# A nanobody at the strand edges of heptosyltransferase I

The starting design is a nanobody set against the strands of lipopolysaccharide heptosyltransferase I from Neisseriaceae, possibly a single domain of the protein.

Target sequence: MLSEATPIIRTIKIPPGFTPPENNYPHYRLLPVQTETGRFYCLFFYVTSKDFLILEPKIKRHLAIGKLAEFLKTATYTVYETVYE

Starting nanobody: QVQLVETGGGLVQAGGSLRLSCAASGNTFSRLNLGWFRQAPGKQRELVAAIFTSGSIYYADSVKGRFTISRDNTKGSVYLQMNSLKPEDTAVYYCAATYRSGEYEIELYWGRGTQVTVSS

A model of the two together, with the target as the first chain:
Amino acid sequence: MLSEATPIIRTIKIPPGFTPPENNYPHYRLLPVQTETGRFYCLFFYVTSKDFLILEPKIKRHLAIGKLAEFLKTATYTVYETVYE
Amino acid sequence: QVQLVETGGGLVQAGGSLRLSCAASGNTFSRLNLGWFRQAPGKQRELVAAIFTSGSIYYADSVKGRFTISRDNTKGSVYLQMNSLKPEDTAVYYCAATYRSGEYEIELYWGRGTQVTVSS
Repeated sequence: MLSEATPIIRTIKIPPGFTPPENNYPHYRLLPVQTETGRFYCLFFYVTSKDFLILEPKIKRHLAIGKLAEFLKTATYTVYETVYE
Repeated sequence: QVQLVETGGGLVQAGGSLRLSCAASGNTFSRLNLGWFRQAPGKQRELVAAIFTSGSIYYADSVKGRFTISRDNTKGSVYLQMNSLKPEDTAVYYCAATYRSGEYEIELYWGRGTQVTVSS
């Protein structure tokens, strides 16, 4: 293995009670993930309420905001942020 | 567990075509949401196309009309047909999958990538 392109497997846990909205698709979503070393986010891209991909499984909020700013140069999608209880 | 292996990259002249393939191992293929991402040197990774378990398909605006994503549930493979290639399509292309493995668990799988180079 010569590169960081080595296959990556990651399990992401969704907060209980999360429910995607009925409209505003496609959209991005930042979902909080608390770890031993701090709060991170999982960056989702939803095409419908059940059709989604993970763009970044573990990213700091300010870095995710930077990525979203770049994506939104060419798209006008809504960005949601799920708030932890 | 799912493993993803991309093939079909290579060198092609502008205006040409390539077909990328991604073989997914495991017996959960029909339940995967699948996407092709790409990353050029010095740029951030971007989603190019996705095909979902519902049958929905997404394309980035930069590739609409030129690229076609498809999948073959029997072979456990997803494809990206790339036509009318441009030098700006040069990148490493990655296959990725999202799979809901439990009520509150989502698994992310990522391939190692295949290089696509489009010369002028």

Its CDR3 pairs backbone to backbone with target Arg10, Ile12 and Ile14. CDR2 covers target Phe45, Val47 and Asp51, while the framework reaches target Leu55, Glu56 and Lys67. Numbering is sequential along each chain, without an antibody scheme.

All structures and outcomes here are computed, not measured. Each variant is built on the incumbent, the best design so far, and compared with it.

## The loops around the target's strands

What does N33F/A50T/R100S/I106E do? Binder Asn33 hydrogen-bonds to the backbone of target Phe52, Ala50 rests on target Leu53, and Arg100 grazes the surface. Binder Ile106 pairs with target Ile12 and packs against target Ile14, Phe44 and Phe52. The variant ranks far worse, with no reliable pose. A charge in that hydrophobic patch could be costly, though no substitution is isolated.

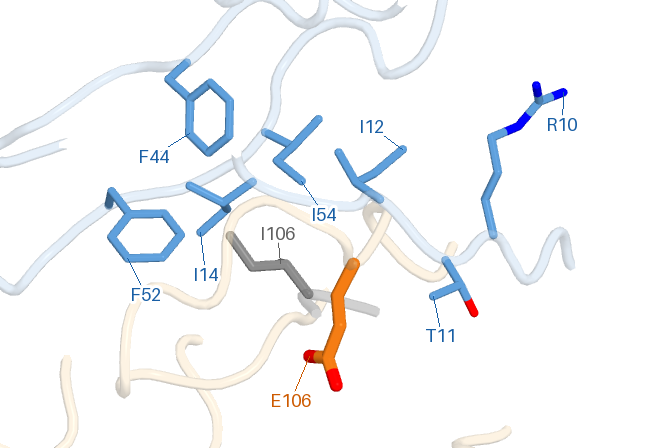
I106E laid onto the earlier pose near target Ile14, Phe44 and Phe52, with the old side chain gray, the new one orange and target residues blue. Dashes in these pictures mark polar contacts in a single prediction; the text goes by what most predictions agree on, which may be fewer bonds.

How does Y58F/T98Y/R100Y/Y104A fare? Binder Tyr58 lies on target Phe45 and Val47, and Thr98 touches target Phe52, Leu53 and the Ile54 backbone. Binder Tyr104 pairs with target Ile14 and covers Pro16. Predicted affinity hardly moves, so the start remains the incumbent. Binder Phe58 adds target Pro26 and Tyr100 engages target Phe52, but Ala104 loses contact and binder Glu105 loses its salt bridge to target Lys13. Gains and losses may cancel.

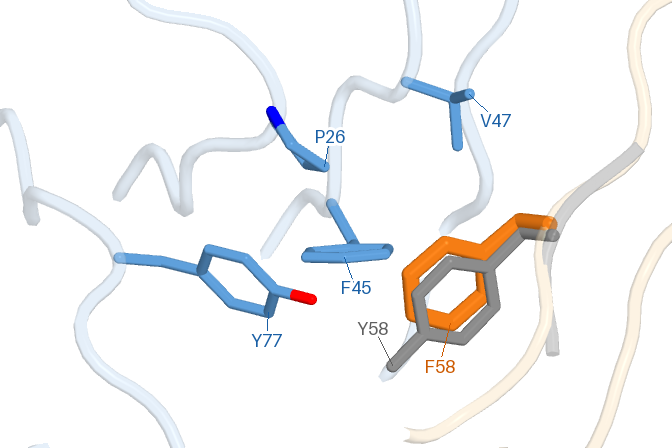
Y58F beside target Pro26, Phe45 and Val47.

What about S54M, which replaces a serine hydrogen-bonded to target Asp51? It ranks about level and is not kept. The methionine packs against target Lys50 and Asp51 and bonds to the latter through its own backbone, perhaps compensating for the missing hydroxyl.

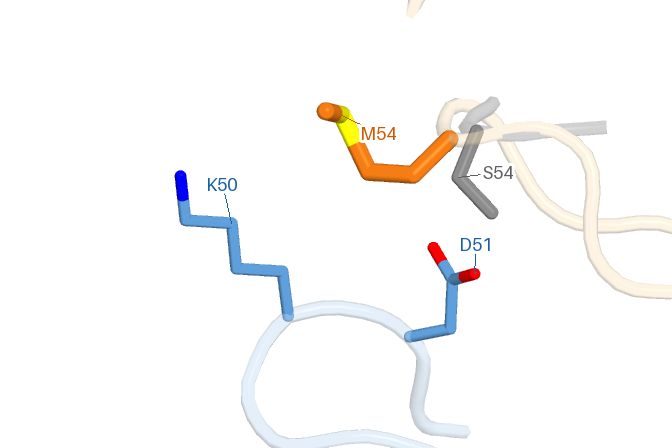
S54M next to target Lys50 and Asp51.

And N33T/T98I/R100P/Y104D, which alters the binder's contacts with target Phe52, Ile54, Ile14 and Pro16? The modelled interaction gets much weaker, and the placement becomes uncertain. Proline might distort CDR3, and aspartate is a poor cover for target Pro16, but the cause is unresolved.

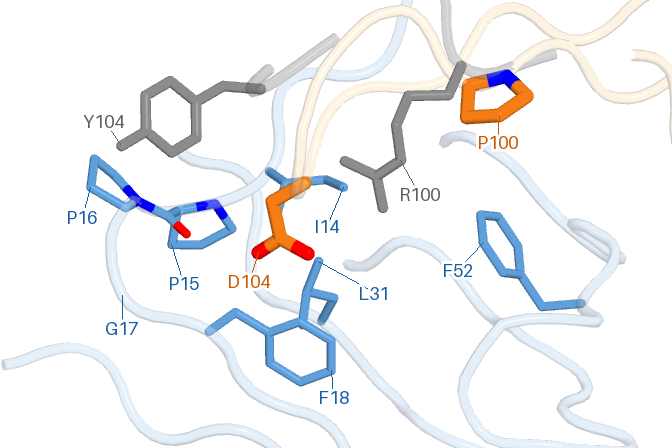
Y104D and R100P, laid onto the earlier pose near target Ile14, Pro16 and Phe52.

## The strand carrying target Asp51

What follows from F52P, where the binder's phenylalanine lies across target Val47, Asp51, Phe52 and Leu53? Predicted affinity decreases sharply, leaving no dependable pose. Proline probably sacrifices that broad contact and may also bend the start of CDR2.

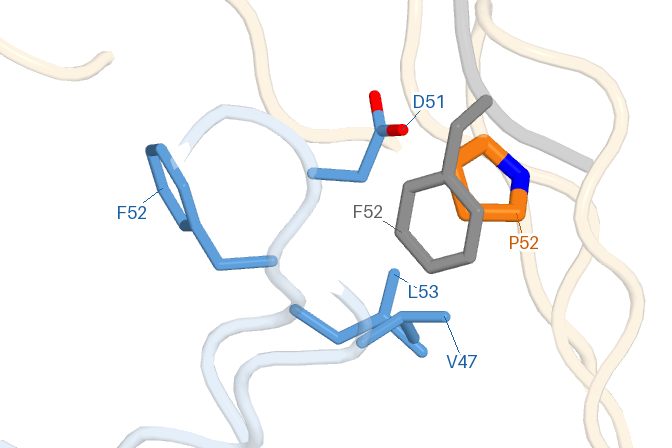
F52P with target Val47, Asp51, Phe52 and Leu53.

How does L34F/F52W/T53V/S54N compare? It replaces the same ring, the serine bonded to target Asp51, and binder Leu34 and Thr53, which only brush the target. This variant ranks far lower and cannot be placed with confidence. Tryptophan may crowd the site, although the other substitutions could be responsible.

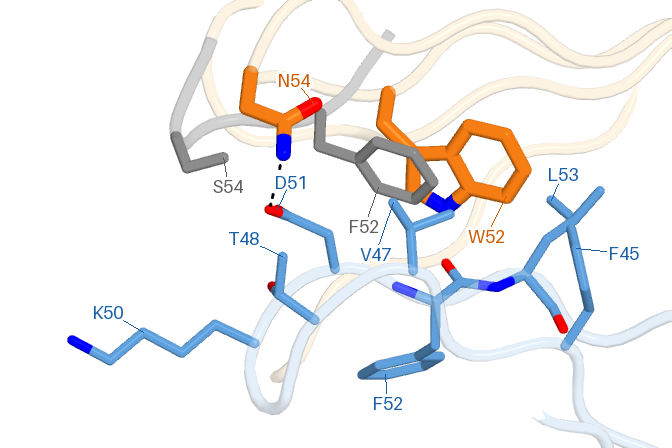
F52W and S54N near target Val47, Asp51 and Leu53.

What happens when S54D exchanges the hydroxyl facing target Asp51 for a carboxylate? The substitution is computed to be unfavorable. No trustworthy pose emerges, but repulsion between the aspartates is a reasonable guess.

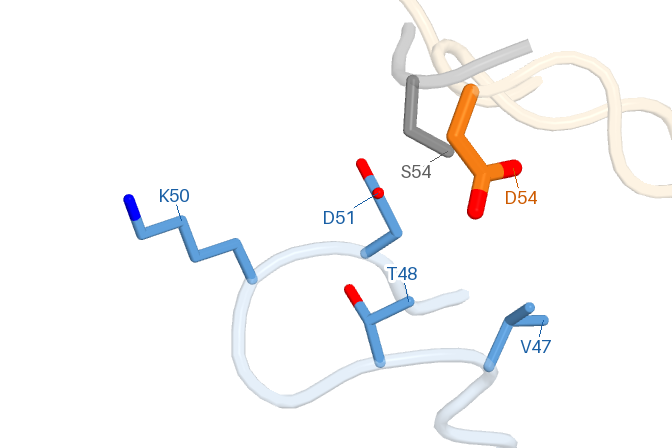
S54D near target Lys50 and Asp51.

What does T98S do to a threonine that packs on target Phe52 and Leu53 and bonds to the Ile54 backbone? The modelled interaction gets weaker. Serine only skims target Phe52, and binder Asn33 and Glu105 lose their polar contacts. The missing methyl group likely helped seat the loop.

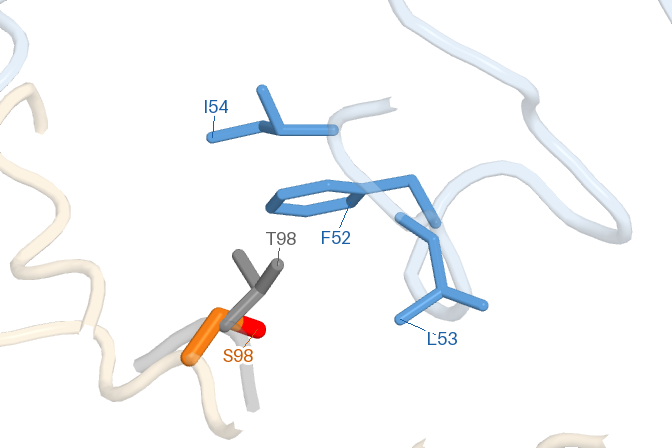
T98S with target Phe52, Leu53 and Ile54.

How does S56R play out, given that this serine also hydrogen-bonds to target Asp51? Predicted affinity increases, and the variant becomes the incumbent. Arginine forms a salt bridge with target Asp51 and lays its long chain on Val47 and Thr48, plausibly supplying both charge pairing and packing.

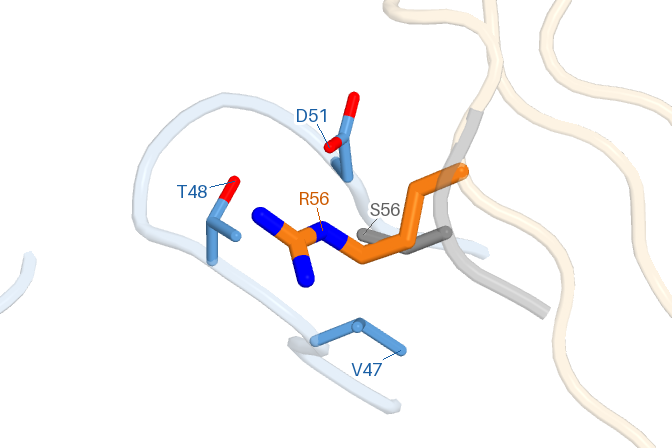
S56R beside target Val47, Thr48 and Asp51.

## CDR3 and its CDR2 neighbors

What comes of L108Y, at a leucine that packs on target Ile54 and Pro57 and pairs with the Arg10 backbone? It ranks higher and is carried forward alongside S56R. Tyrosine keeps those contacts, extends its packing to target Ile9, Arg10 and Ile12, and bonds to the Ile9 backbone. The ring seems to fill space between the target's strands that leucine leaves open.

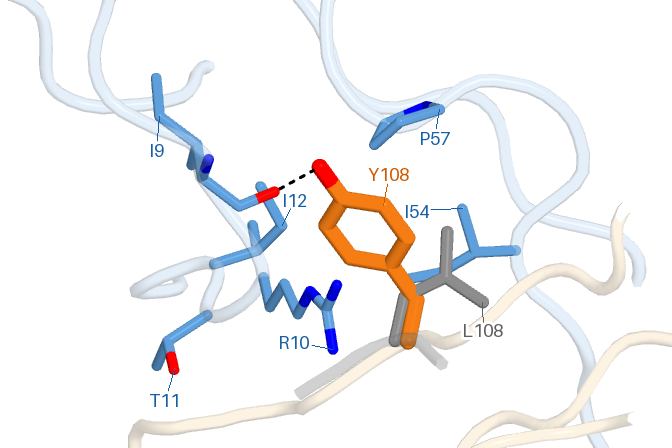
L108Y among target Ile9, Arg10, Ile12, Ile54 and Pro57.

Does E103D matter, at a glutamate with no lasting target contact? The ranking is essentially unchanged, and the incumbent stays. Aspartate makes no stable contact either, which probably explains the indifference.

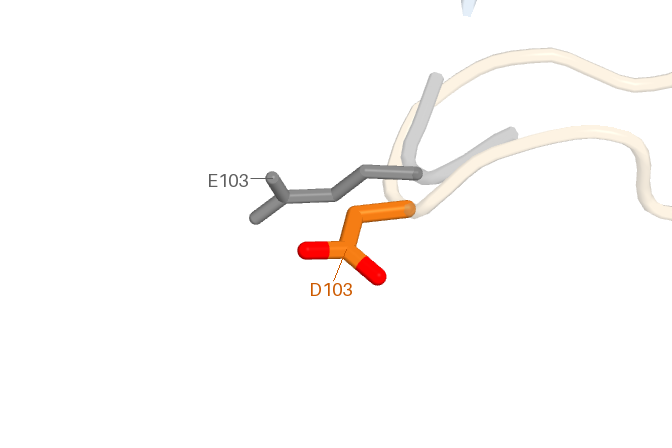
E103D, with no target residue near enough to draw.

How does S54D behave with binder Arg56 now sharing target Asp51 with the serine? Predicted affinity decreases. Binder Asp54 sits close to the target's negative charge, and the Arg56 salt bridge disappears, supporting the earlier suspicion of repulsion.

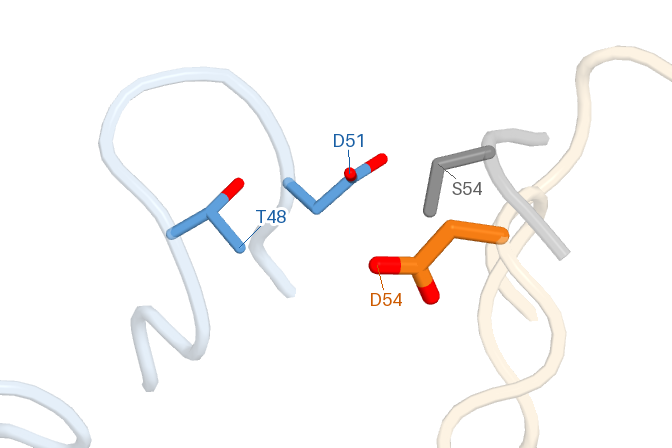
S54D beside target Thr48 and Asp51.

What about S54H/Y58A/E107D/Y108E? It replaces the serine at target Asp51, the ring on target Phe45 and Val47, a glutamate grazing target Arg10 and Thr11, and the newly added tyrosine. The combination is computed to be strongly unfavorable. Binder His54 still bonds to target Asp51, and Asp107 bonds to target Thr11. However, Ala58 loses target Val47, Glu108 loses target Ile9 and Ile12, and the Arg56 salt bridge goes. Together these losses likely outweigh the new bond.

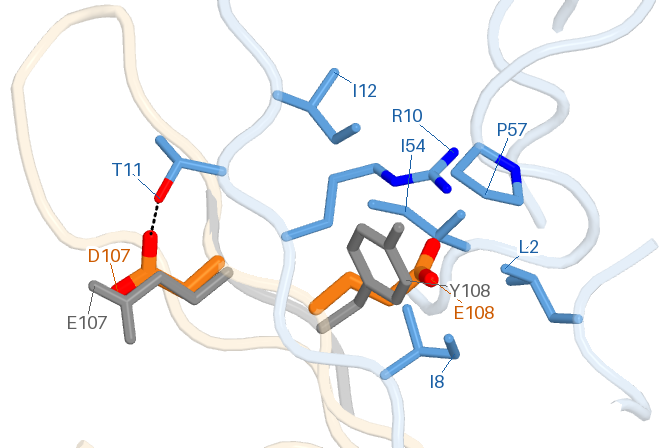
Y108E and E107D near target Arg10, Thr11, Ile12 and Ile54.

## Positions around target Phe52 and Ile54

What does T98V do, swapping the hydroxyl bonded to the target's Ile54 backbone for a methyl group? The modelled interaction holds steady, and the substitution is not adopted. Valine loses the bond but still packs on target Phe52, Leu53 and Ile54. Set beside T98S, this suggests that bulk matters more than the hydroxyl.

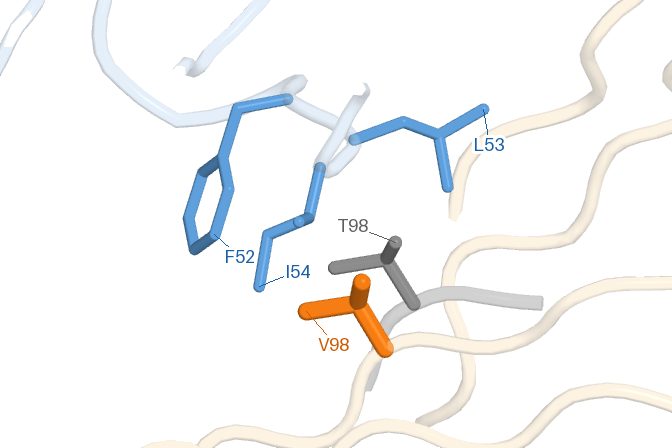
T98V against target Phe52, Leu53 and Ile54.

Where does N33I/F52Y/R56S/Y108S land? Binder Asn33 holds the target's Phe52 backbone, binder Phe52 covers target Val47, Arg56 pairs with target Asp51, and Tyr108 spans target Ile12 and Ile54. It ranks far worse, without a credible pose. Removing both earlier gains probably contributes, so the effects of N33I and F52Y remain unknown.

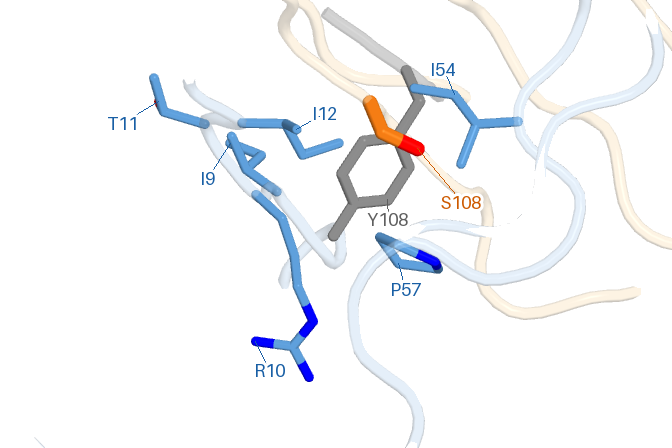
Y108S near target Arg10, Ile12, Ile54 and Pro57.

How does I57T/T98V/R100Q/G102S fare? Binder Ile57 and Gly102 have no persistent target contact, Arg100 brushes target Ile14 and Phe52, and Thr98 sits on target Phe52 through Ile54. The modelled interaction gets stronger, making this the incumbent. Binder Val98 keeps the packing, Gln100 grazes target Phe52, and Thr57 and Ser102 form no regular contacts. The contacts do not explain the gain, and T98V alone was neutral.

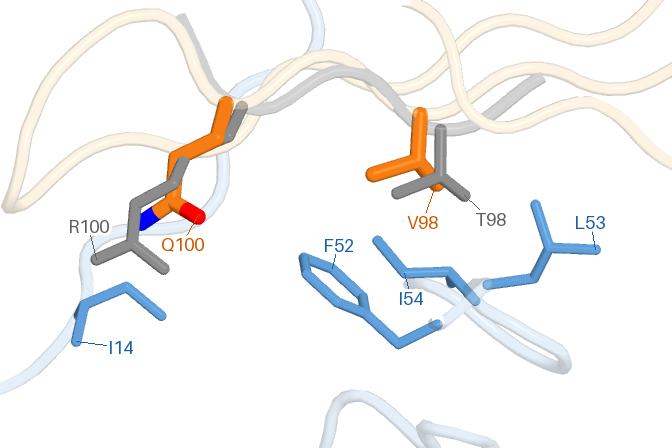
T98V and R100Q near target Ile14, Phe52, Leu53 and Ile54.

What does Y108L do in this background, where the tyrosine packs on target Arg10, Ile12, Ile54 and Pro57? It ranks lower, so tyrosine stays. Leucine retains the backbone pairing but gives up packing on target Arg10 and Ile12. The tyrosine's earlier bond to target Ile9 is absent from this incumbent, so its advantage probably comes from packing.

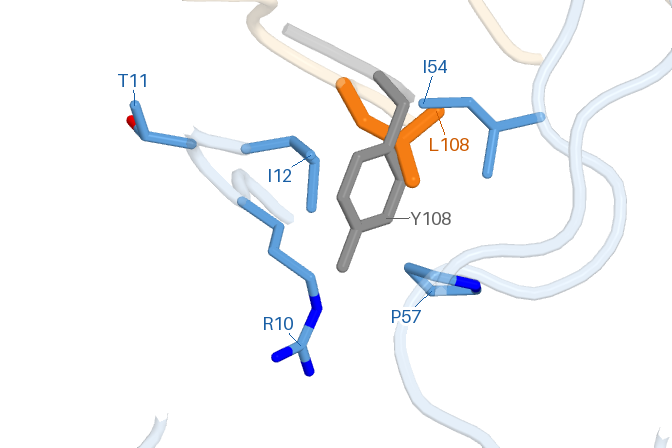
Y108L with target Arg10, Ile12, Ile54 and Pro57.

## The whole interface

The best design carries S56R/I57T/T98V/R100Q/G102S/L108Y. It ranks far better than the start, and its interface is predicted with confidence.

Final nanobody: QVQLVETGGGLVQAGGSLRLSCAASGNTFSRLNLGWFRQAPGKQRELVAAIFTSGRTYYADSVKGRFTISRDNTKGSVYLQMNSLKPEDTAVYYCAAVYQSSEYEIEYYWGRGTQVTVSS

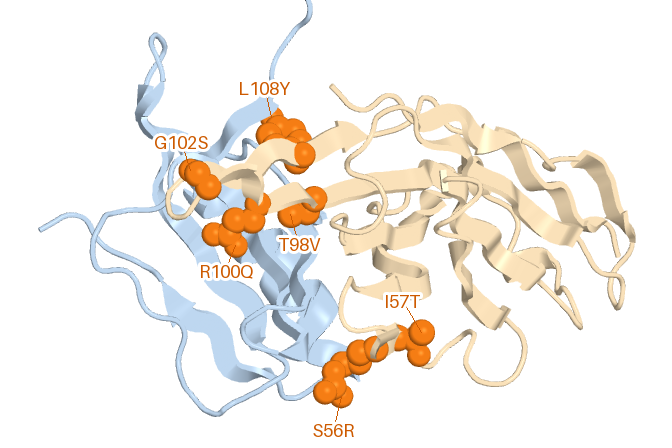
The final complex, with the target pale blue, the binder pale orange and side chains that differ from the start as orange spheres.

The predictions favor a CDR3 paired along target Arg10, Ile12 and Ile14, with tyrosine at binder position 108 reaching across to target Ile54 and Pro57. Binder Ile106 fills the neighboring hydrophobic patch and Glu105 meets target Lys13, though neither is varied alone. At binder position 98, threonine or valine supplies packing that serine lacks.

In CDR2, the predictions favor arginine at 56 facing target Asp51, an uncharged residue such as serine or methionine at 54, and keeping phenylalanine at 52. An aromatic ring at 58 appears to suit target Phe45 and Val47. They argue against aspartate at binder position 54, proline at 52, and smaller side chains at 98 or 108.